Reading a minibinder interface through its side chains

The target is an HD domain-containing protein from Bacteroidales: MTTDYQAIIDKYYPASGDNPLMREIYMKHACQVADMAVALNEAARLGLDADMVRGAAMLHDIGICRTKAPGIHCLGEEPYIRHGIIGAGMLREEGAPEEWARVAETHTGTGLTAEDIVQQQLPLPECDYMPESILEKLVCYADKFYSKSGAMEKRTVAKARAALARHGGDSLMRFDAMHRMFGYV

The starting design is a 65-residue minibinder: MKIVDTSKEVLSSLSEEELIKVFEALAKKDPEVLYYMDDMDGSPSSAEFLAEYFESIDSKTIEIN

Modelled complex:
Amino acid sequence: MTTDYQAIIDKYYPASGDNPLMREIYMKHACQVADMAVALNEAARLGLDADMVRGAAMLHDIGICRTKAPGIHCLGEEPYIRHGIIGAGMLREEGAPEEWARVAETHTGTGLTAEDIVQQQLPLPECDYMPESILEKLVCYADKFYSKSGAMEKRTVAKARAALARHGGDSLMRFDAMHRMFGYV
Amino acid sequence: MKIVDTSKEVLSSLSEEELIKVFEALAKKDPEVLYYMDDMDGSPSSAEFLAEYFESIDSKTIEIN
């Protein structure tokens, strides 16, 4: 029996709740990333299960409702950067596949090392949150092409590269490696 | 080099490119803000974040390149 990712989304982002704008933004971004990840899986012939790819992508941001990002109607109290680890915790509590929880906790930037966390003083536990599986890398990569605000249009490779370059360190190098692996659709 | 008033009105009037430059200037001291910018681009919702951020550190202006 496959975990119903939509049931999990509806629990935290209810269609008939007090915060319809948060749900609208969540669903649009999640669907964009999922559609791209599924298309990349096919075009690059990665051989991943399409339902596993779609579920991972649809749920990768599940934790944003717990964070403070009022411009996208997320009215929680946690620092925004924690949405990956918070989302992974939520997915594990829901009994979702561990593969999906791993995608959620490793999708920030092009991964975060313990060294990144210390050097940048990020409010995260001091450990690695690096995408390792093909599924984790695929969703992390697809996510770099879509924002949660503004026009929410698909980024070009050049724009995605510029965003990762601003971080310095190995962020752009890891993006370029994913780009070589997965392409662009 | 340009000095930007950090009021919500001024920040909300900035172009996407200008808002990104404000984030880049902030990131020199607080790299965490870049992770927010990655997901929000230089959209109007970024101006709300920035206005609140600048109020929290009591900063009335910021210099961008």

The binder's third helix lies across a site of mixed chemistry. The target offers a largely nonpolar patch around Tyr80, Ile81, Leu112 and Leu122, a loop from Lys68 to Ile72, and a polar, positively charged region including Lys148, Ser149, Arg155, Lys159 and Arg166. Every residue named here with a number above 65 is the target's, and the rest are the binder's.

All structures and outcomes here are computed, and none is measured. Each mutant is made from the running best, initially the starting design, and compared with it.

Problem: What does Glu52Asp/Ile64Val do? Glu52, in the fourth helix, grazes the target's Lys68 and Pro70, while Ile64, in the second strand, has no lasting target contact.

Solution: The pair is predicted to be harmless and is not kept. Neither new residue holds on to the target, so there is probably little at stake.

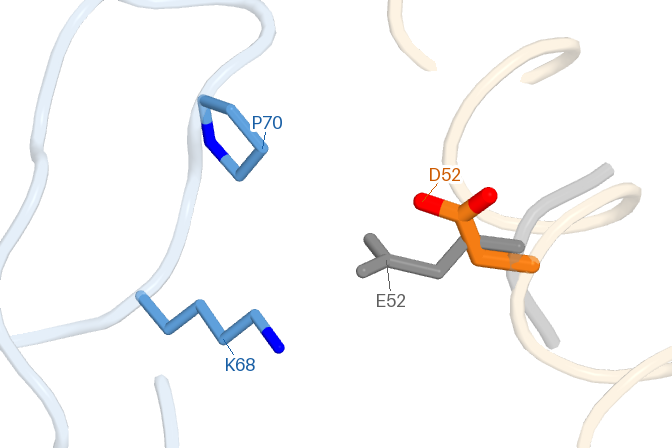
Glu52Asp near the target's Lys68 and Pro70, with the old side chain gray, the new one orange and target residues blue. Only one of the repeated predictions is pictured each time, with dashes for its possible hydrogen bonds; the text counts only contacts that most of the models share.

Problem: How does Leu34Gln/Ser43Met fare? Leu34, in the third helix, rests against Arg166 and His167, and the loop residue Ser43 hydrogen-bonds to Ser149.

Solution: Predicted binding is about the same, and the running best stands. Gln34 keeps both of leucine's contacts, suggesting that this spot accepts a polar side chain. Met43 only brushes Ser149.

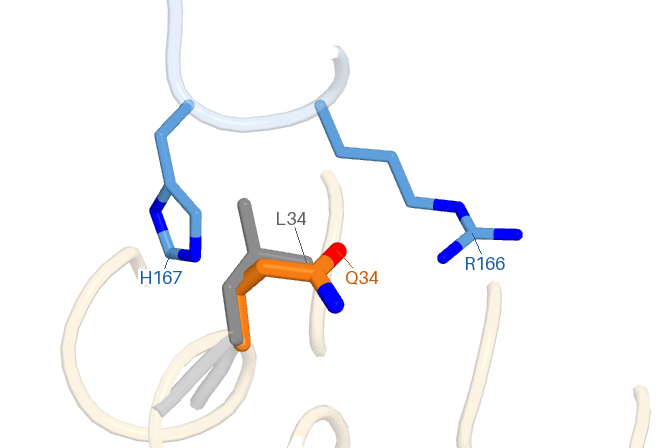
Leu34Gln beside the target's Arg166 and His167.

Problem: What about Leu34Arg/Met40Ala? Leu34 touches Arg166 and His167. Met40, ending the third helix, lies against Ile72 and Tyr80 and has a backbone hydrogen bond with Ser149.

Solution: This mutant is expected neither to help nor to hurt, and is set aside. Both new residues make only faint contact. The binder's Glu32 gains contacts with Pro79 and the Tyr80 backbone, which may compensate.

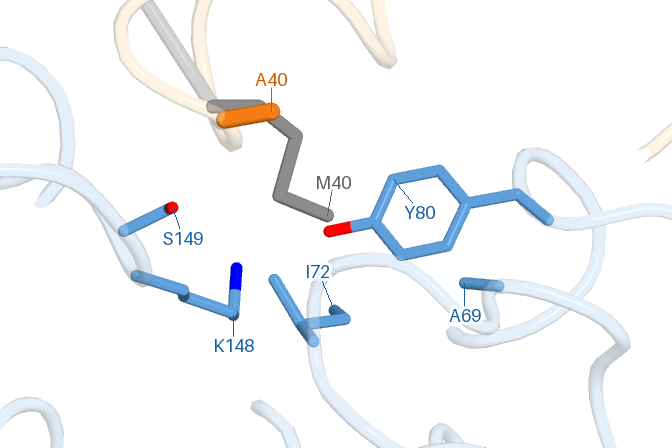
Met40Ala among the target's Ile72, Tyr80 and Ser149.

Problem: Does Glu52Asp alone matter, given the glutamate's light touch on Lys68 and Pro70?

Solution: The prediction is neutral, so the starting design stays. Asp52 finds no stable partner, and the faint contacts it gives up appear to be worth little.

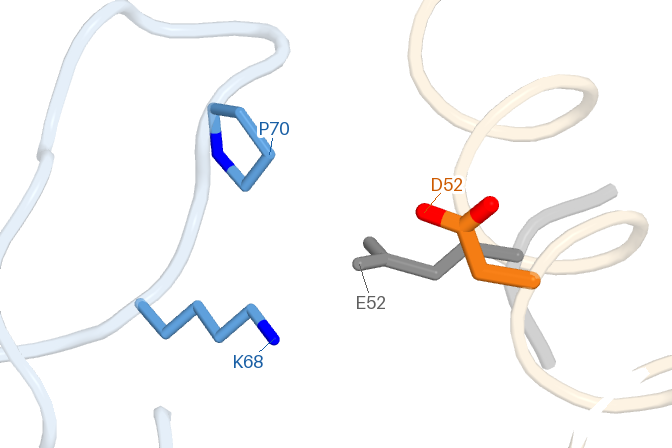
Glu52Asp beside the target's Lys68 and Pro70.

Problem: What follows from Tyr35Thr? Tyr35, in the third helix, nestles among Ile81, Thr108, Leu112, Leu122 and His167 and hydrogen-bonds to Gln120.

Solution: A large predicted loss follows, and tyrosine stays. Thr35 touches only Tyr80 and Ile81. It is probably too short to fill the pocket that the ring occupies or to reach Gln120.

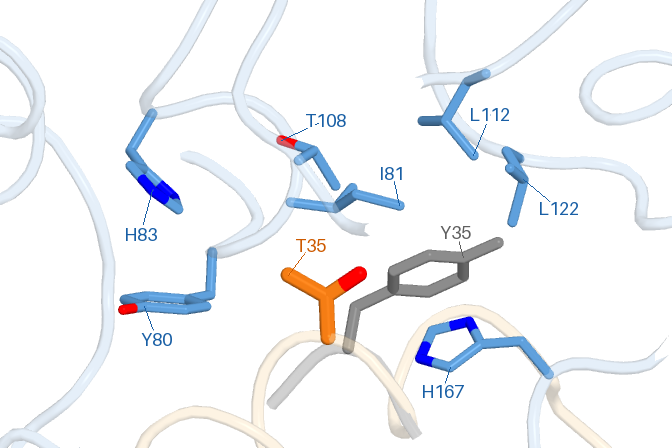
Tyr35Thr among the target's Tyr80, Ile81, Leu112, Leu122 and His167.

Problem: How does Asp39Glu/Met40Val compare? Asp39, in the third helix, hydrogen-bonds to Tyr80 and holds Lys148 through a salt bridge and a backbone hydrogen bond. Met40 leans on Ile72 and Tyr80.

Solution: The pair is predicted to weaken binding and is dropped. Glu39 keeps those bonds, but Val40 loses methionine's packing, and the binder's neighboring Asp38 and Asp41 each lose a contact. A longer acid beside a branched valine may fit this turn poorly, though neither replacement can be blamed alone.

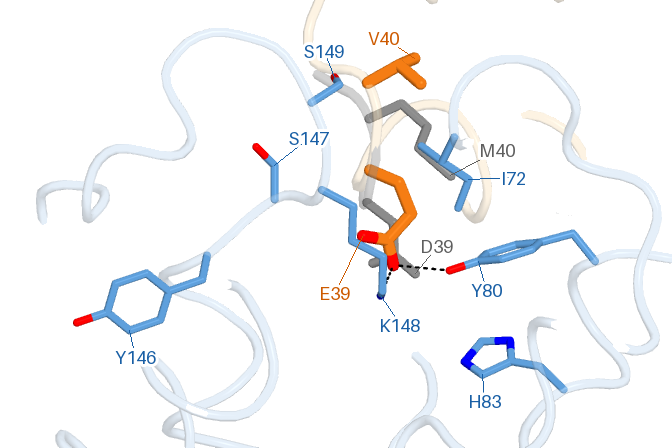
Asp39Glu/Met40Val with the target's Ile72, Tyr80, Lys148 and Ser149.

Problem: What does Glu24Asp/Leu34Gln do? Glu24, in the second helix, forms a salt bridge with Arg166, and Leu34 lies against that arginine and His167.

Solution: The pair is predicted to strengthen binding and becomes the running best. Asp24 lets go of the target and Gln34 only skims it. Meanwhile the binder's Asp38 gains a salt bridge with Arg166, and its Glu55 meets Pro70. The binder may settle more favorably as a whole, but the credit cannot be divided between the replacements.

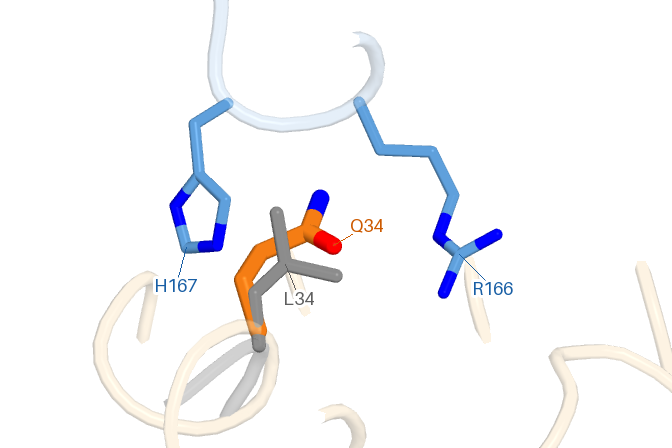
Leu34Gln next to the target's Arg166 and His167.

Problem: What happens with Tyr35Val/Tyr36Gln? Tyr35 fills the pocket between Ile81 and His167, and its helix neighbor Tyr36 covers Ala69 and Tyr80.

Solution: This is expected to hurt badly and is not kept. Val35 reaches only Tyr80 and Ile81, and Gln36 only Tyr80. Removing two aromatic rings probably leaves much less nonpolar surface buried.

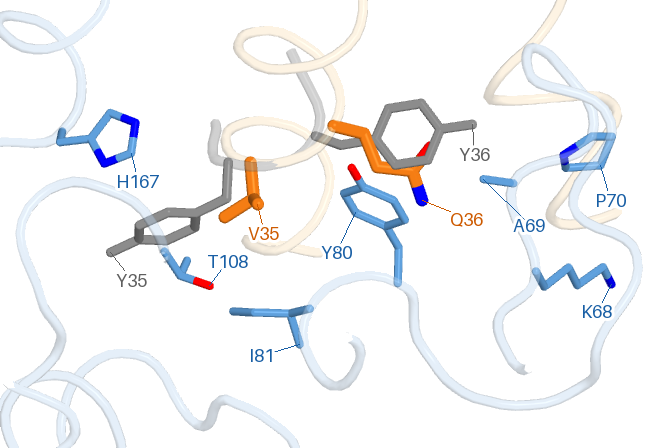
Tyr35Val/Tyr36Gln with the target's Ala69, Tyr80, Ile81 and His167.

Problem: How does Asp38Glu/Glu55Pro fare? Asp38, in the third helix, pairs with Arg166, hydrogen-bonds to His167 and has a backbone hydrogen bond with Arg155. Glu55, in the fourth helix, touches Pro70.

Solution: The change is predicted to be harmless, leaving the running best in place. Glu38 loses the salt bridge but meets Lys144 and keeps both hydrogen bonds, which may suffice. Pro55 just grazes Lys68.

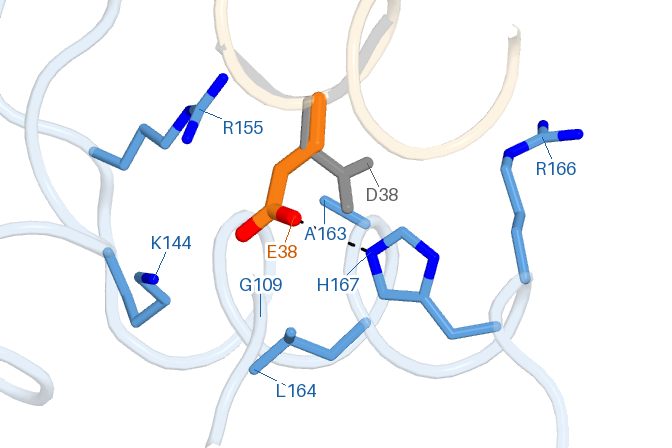
Asp38Glu among the target's Lys144, Arg155, Arg166 and His167.

Problem: What about Gln34Leu/Met40Leu? Gln34 lightly touches Arg166 and His167, while Met40 contacts Ile72, Tyr80 and Ser149.

Solution: Predicted binding hardly moves, and neither replacement is carried forward. Leu34 rests on His167, and Leu40 on Ile72 and Ser149. Leucine seems a fair nonpolar substitute for methionine, and glutamine does not look essential at position 34.

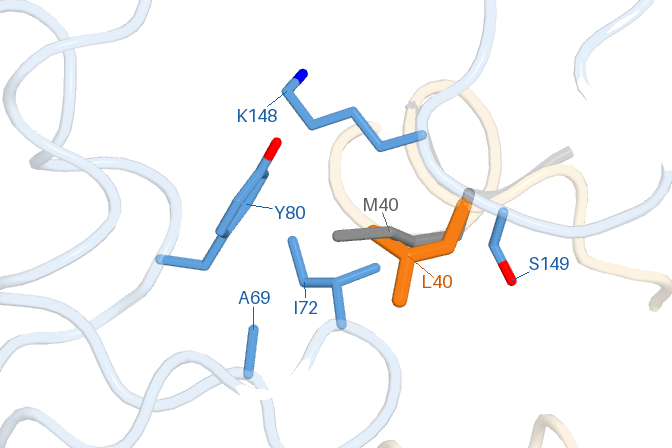
Met40Leu near the target's Ile72, Tyr80 and Ser149.

Problem: What does Tyr35Asn do, putting a small amide where the ring meets Ile81, Leu112 and Leu122 and bonds to Gln120?

Solution: It is predicted to be very harmful and is discarded. The mutant cannot be placed reliably on the target, so its contacts are unknown. As with threonine and valine, an unfilled pocket is the likely cause.

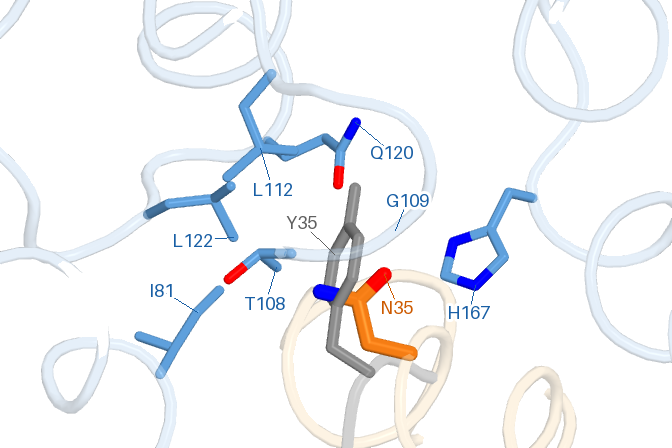
Tyr35Asn laid onto the earlier design's pose, with the target's Ile81, Leu112, Gln120 and Leu122.

Problem: How does Met40Gln/Asp58Gln compare? Met40 sits against Ile72 and Tyr80, and Asp58, in a loop, forms a salt bridge with Lys68.

Solution: The predicted loss is large, so the running best holds. Gln40 merely brushes Ile72, Ser147 and Ser149, Gln58 leaves the target, and the binder's Asp41 loses its salt bridge with Arg155. Lost nonpolar packing and lost charge pairing may both contribute.

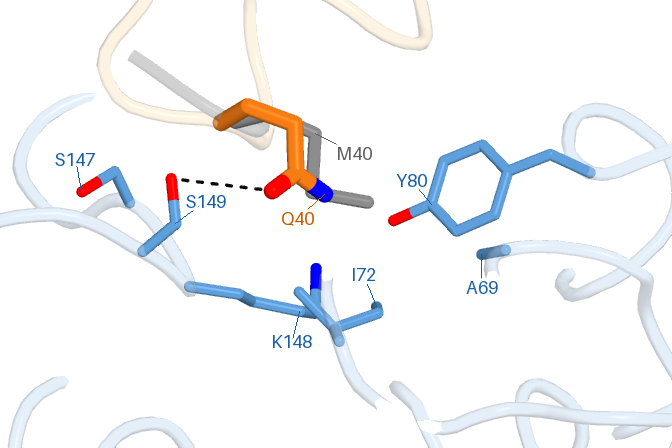
Met40Gln among the target's Ile72, Tyr80, Ser147 and Ser149.

Problem: Does Asp41Glu make a difference? Asp41, in the loop after the third helix, touches Ser147 and forms salt bridges with Arg155 and Lys159.

Solution: It is predicted to be harmless, and aspartate stays. Glu41 makes the same contacts, probably because its long, flexible partners can accommodate an acid of either length.

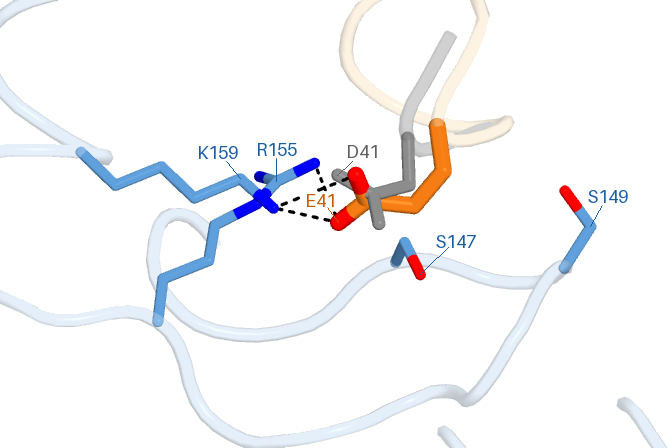
Asp41Glu with the target's Ser147, Arg155 and Lys159.

Problem: What comes of Asp38Val, where aspartate makes polar contacts with Arg155, Arg166 and His167?

Solution: No real change in binding is expected, and the mutant is not kept. Val38 retains the backbone hydrogen bond with Arg155 and lies against Ala163 and His167. Packing apparently makes up for the lost side-chain bonds, so the Arg166 salt bridge looks dispensable.

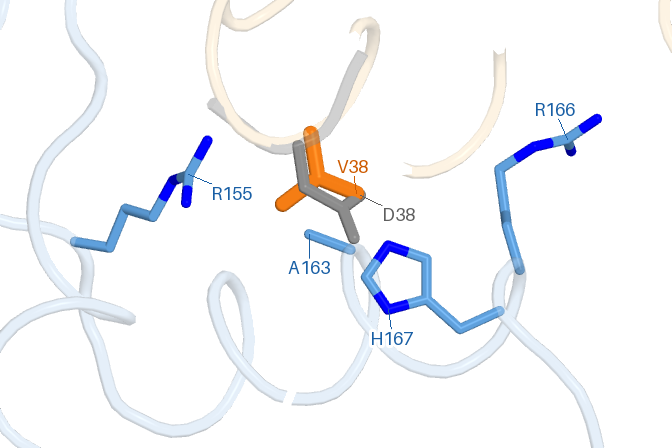
Asp38Val among the target's Arg155, Ala163, Arg166 and His167.

Problem: What does Glu32Val do? Glu32, early in the third helix, lies along Ile81 and Pro123.

Solution: It is predicted to weaken binding sharply and is dropped. Val32 only skims Leu122 and Pro123, and the binder's Met37 and Asp38 lose their hold on Arg166. Valine is more hydrophobic, but it probably lacks glutamate's reach, and its branching suits a helix less well.

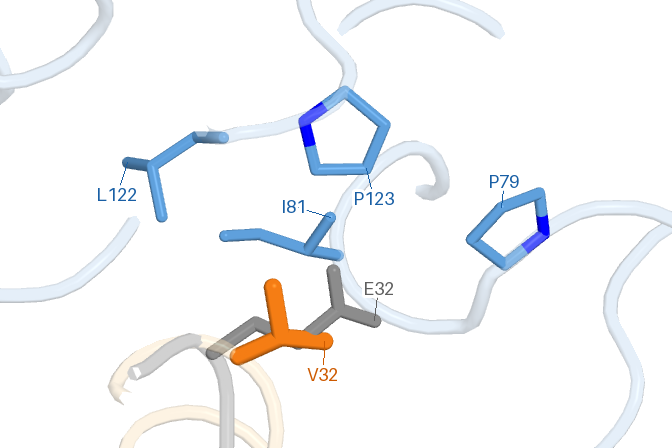
Glu32Val near the target's Ile81, Leu122 and Pro123.

Problem: How does Glu52Asp fare in the current running best, where Glu52 faintly touches Gly71?

Solution: Here it is predicted to be helpful, and the mutant becomes the running best. Asp52 hydrogen-bonds to the Gly71 backbone, and the binder's Tyr35 adds packing against Gln120. The same replacement is neutral in the starting design, so Glu24Asp/Leu34Gln may position the fourth helix where the shorter acid can make this bond.

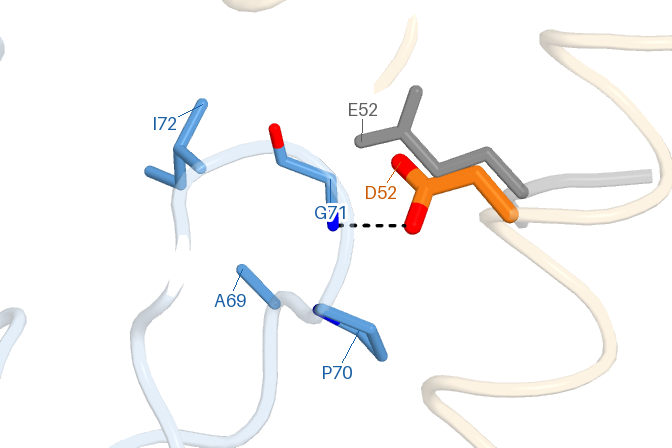
Glu52Asp beside the target's Pro70, Gly71 and Ile72.

Problem: What happens with Asp52Gln, which replaces the acid bonded to the Gly71 backbone?

Solution: It is expected to hurt, and aspartate is retained. Gln52 rests on Gly71 without the hydrogen bond. Like glutamate, it may be too long to line up with that backbone.

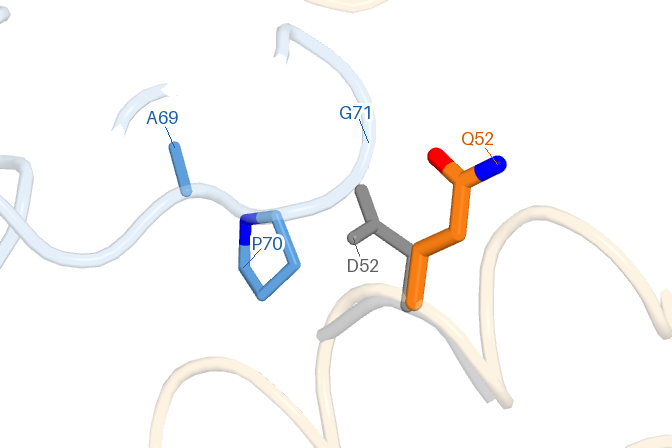
Asp52Gln beside the target's Ala69, Pro70 and Gly71.

The best design overall carries Glu24Asp/Leu34Gln/Glu52Asp, has a confidently modelled interface and is predicted to bind far better than the start: MKIVDTSKEVLSSLSEEELIKVFDALAKKDPEVQYYMDDMDGSPSSAEFLADYFESIDSKTIEIN

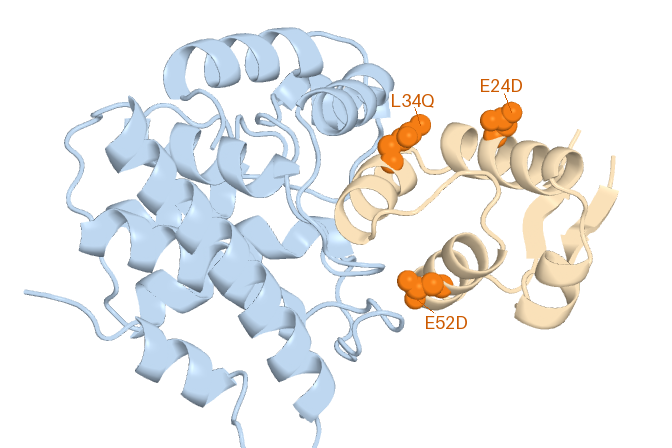
The final complex, with the target pale blue, the binder pale orange and the Glu24Asp/Leu34Gln/Glu52Asp side chains as orange spheres.

Against this target, the predictions favor an interface built on the binder's third helix. Tyr35 is the clearest anchor, with a large ring for the pocket and a hydroxyl that can bond to Gln120. Position 32 appears to need enough reach to lie along Ile81 and Pro123. Tyr36 and Asp39 both engage Tyr80, although neither is tested alone. Position 40 packs well as methionine or leucine, and tolerates alanine in one pairing.

Around this core, the favored design places acids at 39, 41 and 58, facing the target's lysines and Arg155, and a short aspartate at 52 for the Gly71 backbone, which helps in the presence of Asp24 and Gln34. Positions 34 and 38 accept varied chemistry, and 41 takes either acid. The predictions argue against small side chains at 35, valine at 32, glutamine at 52, and the pairs Asp39Glu/Met40Val and Met40Gln/Asp58Gln.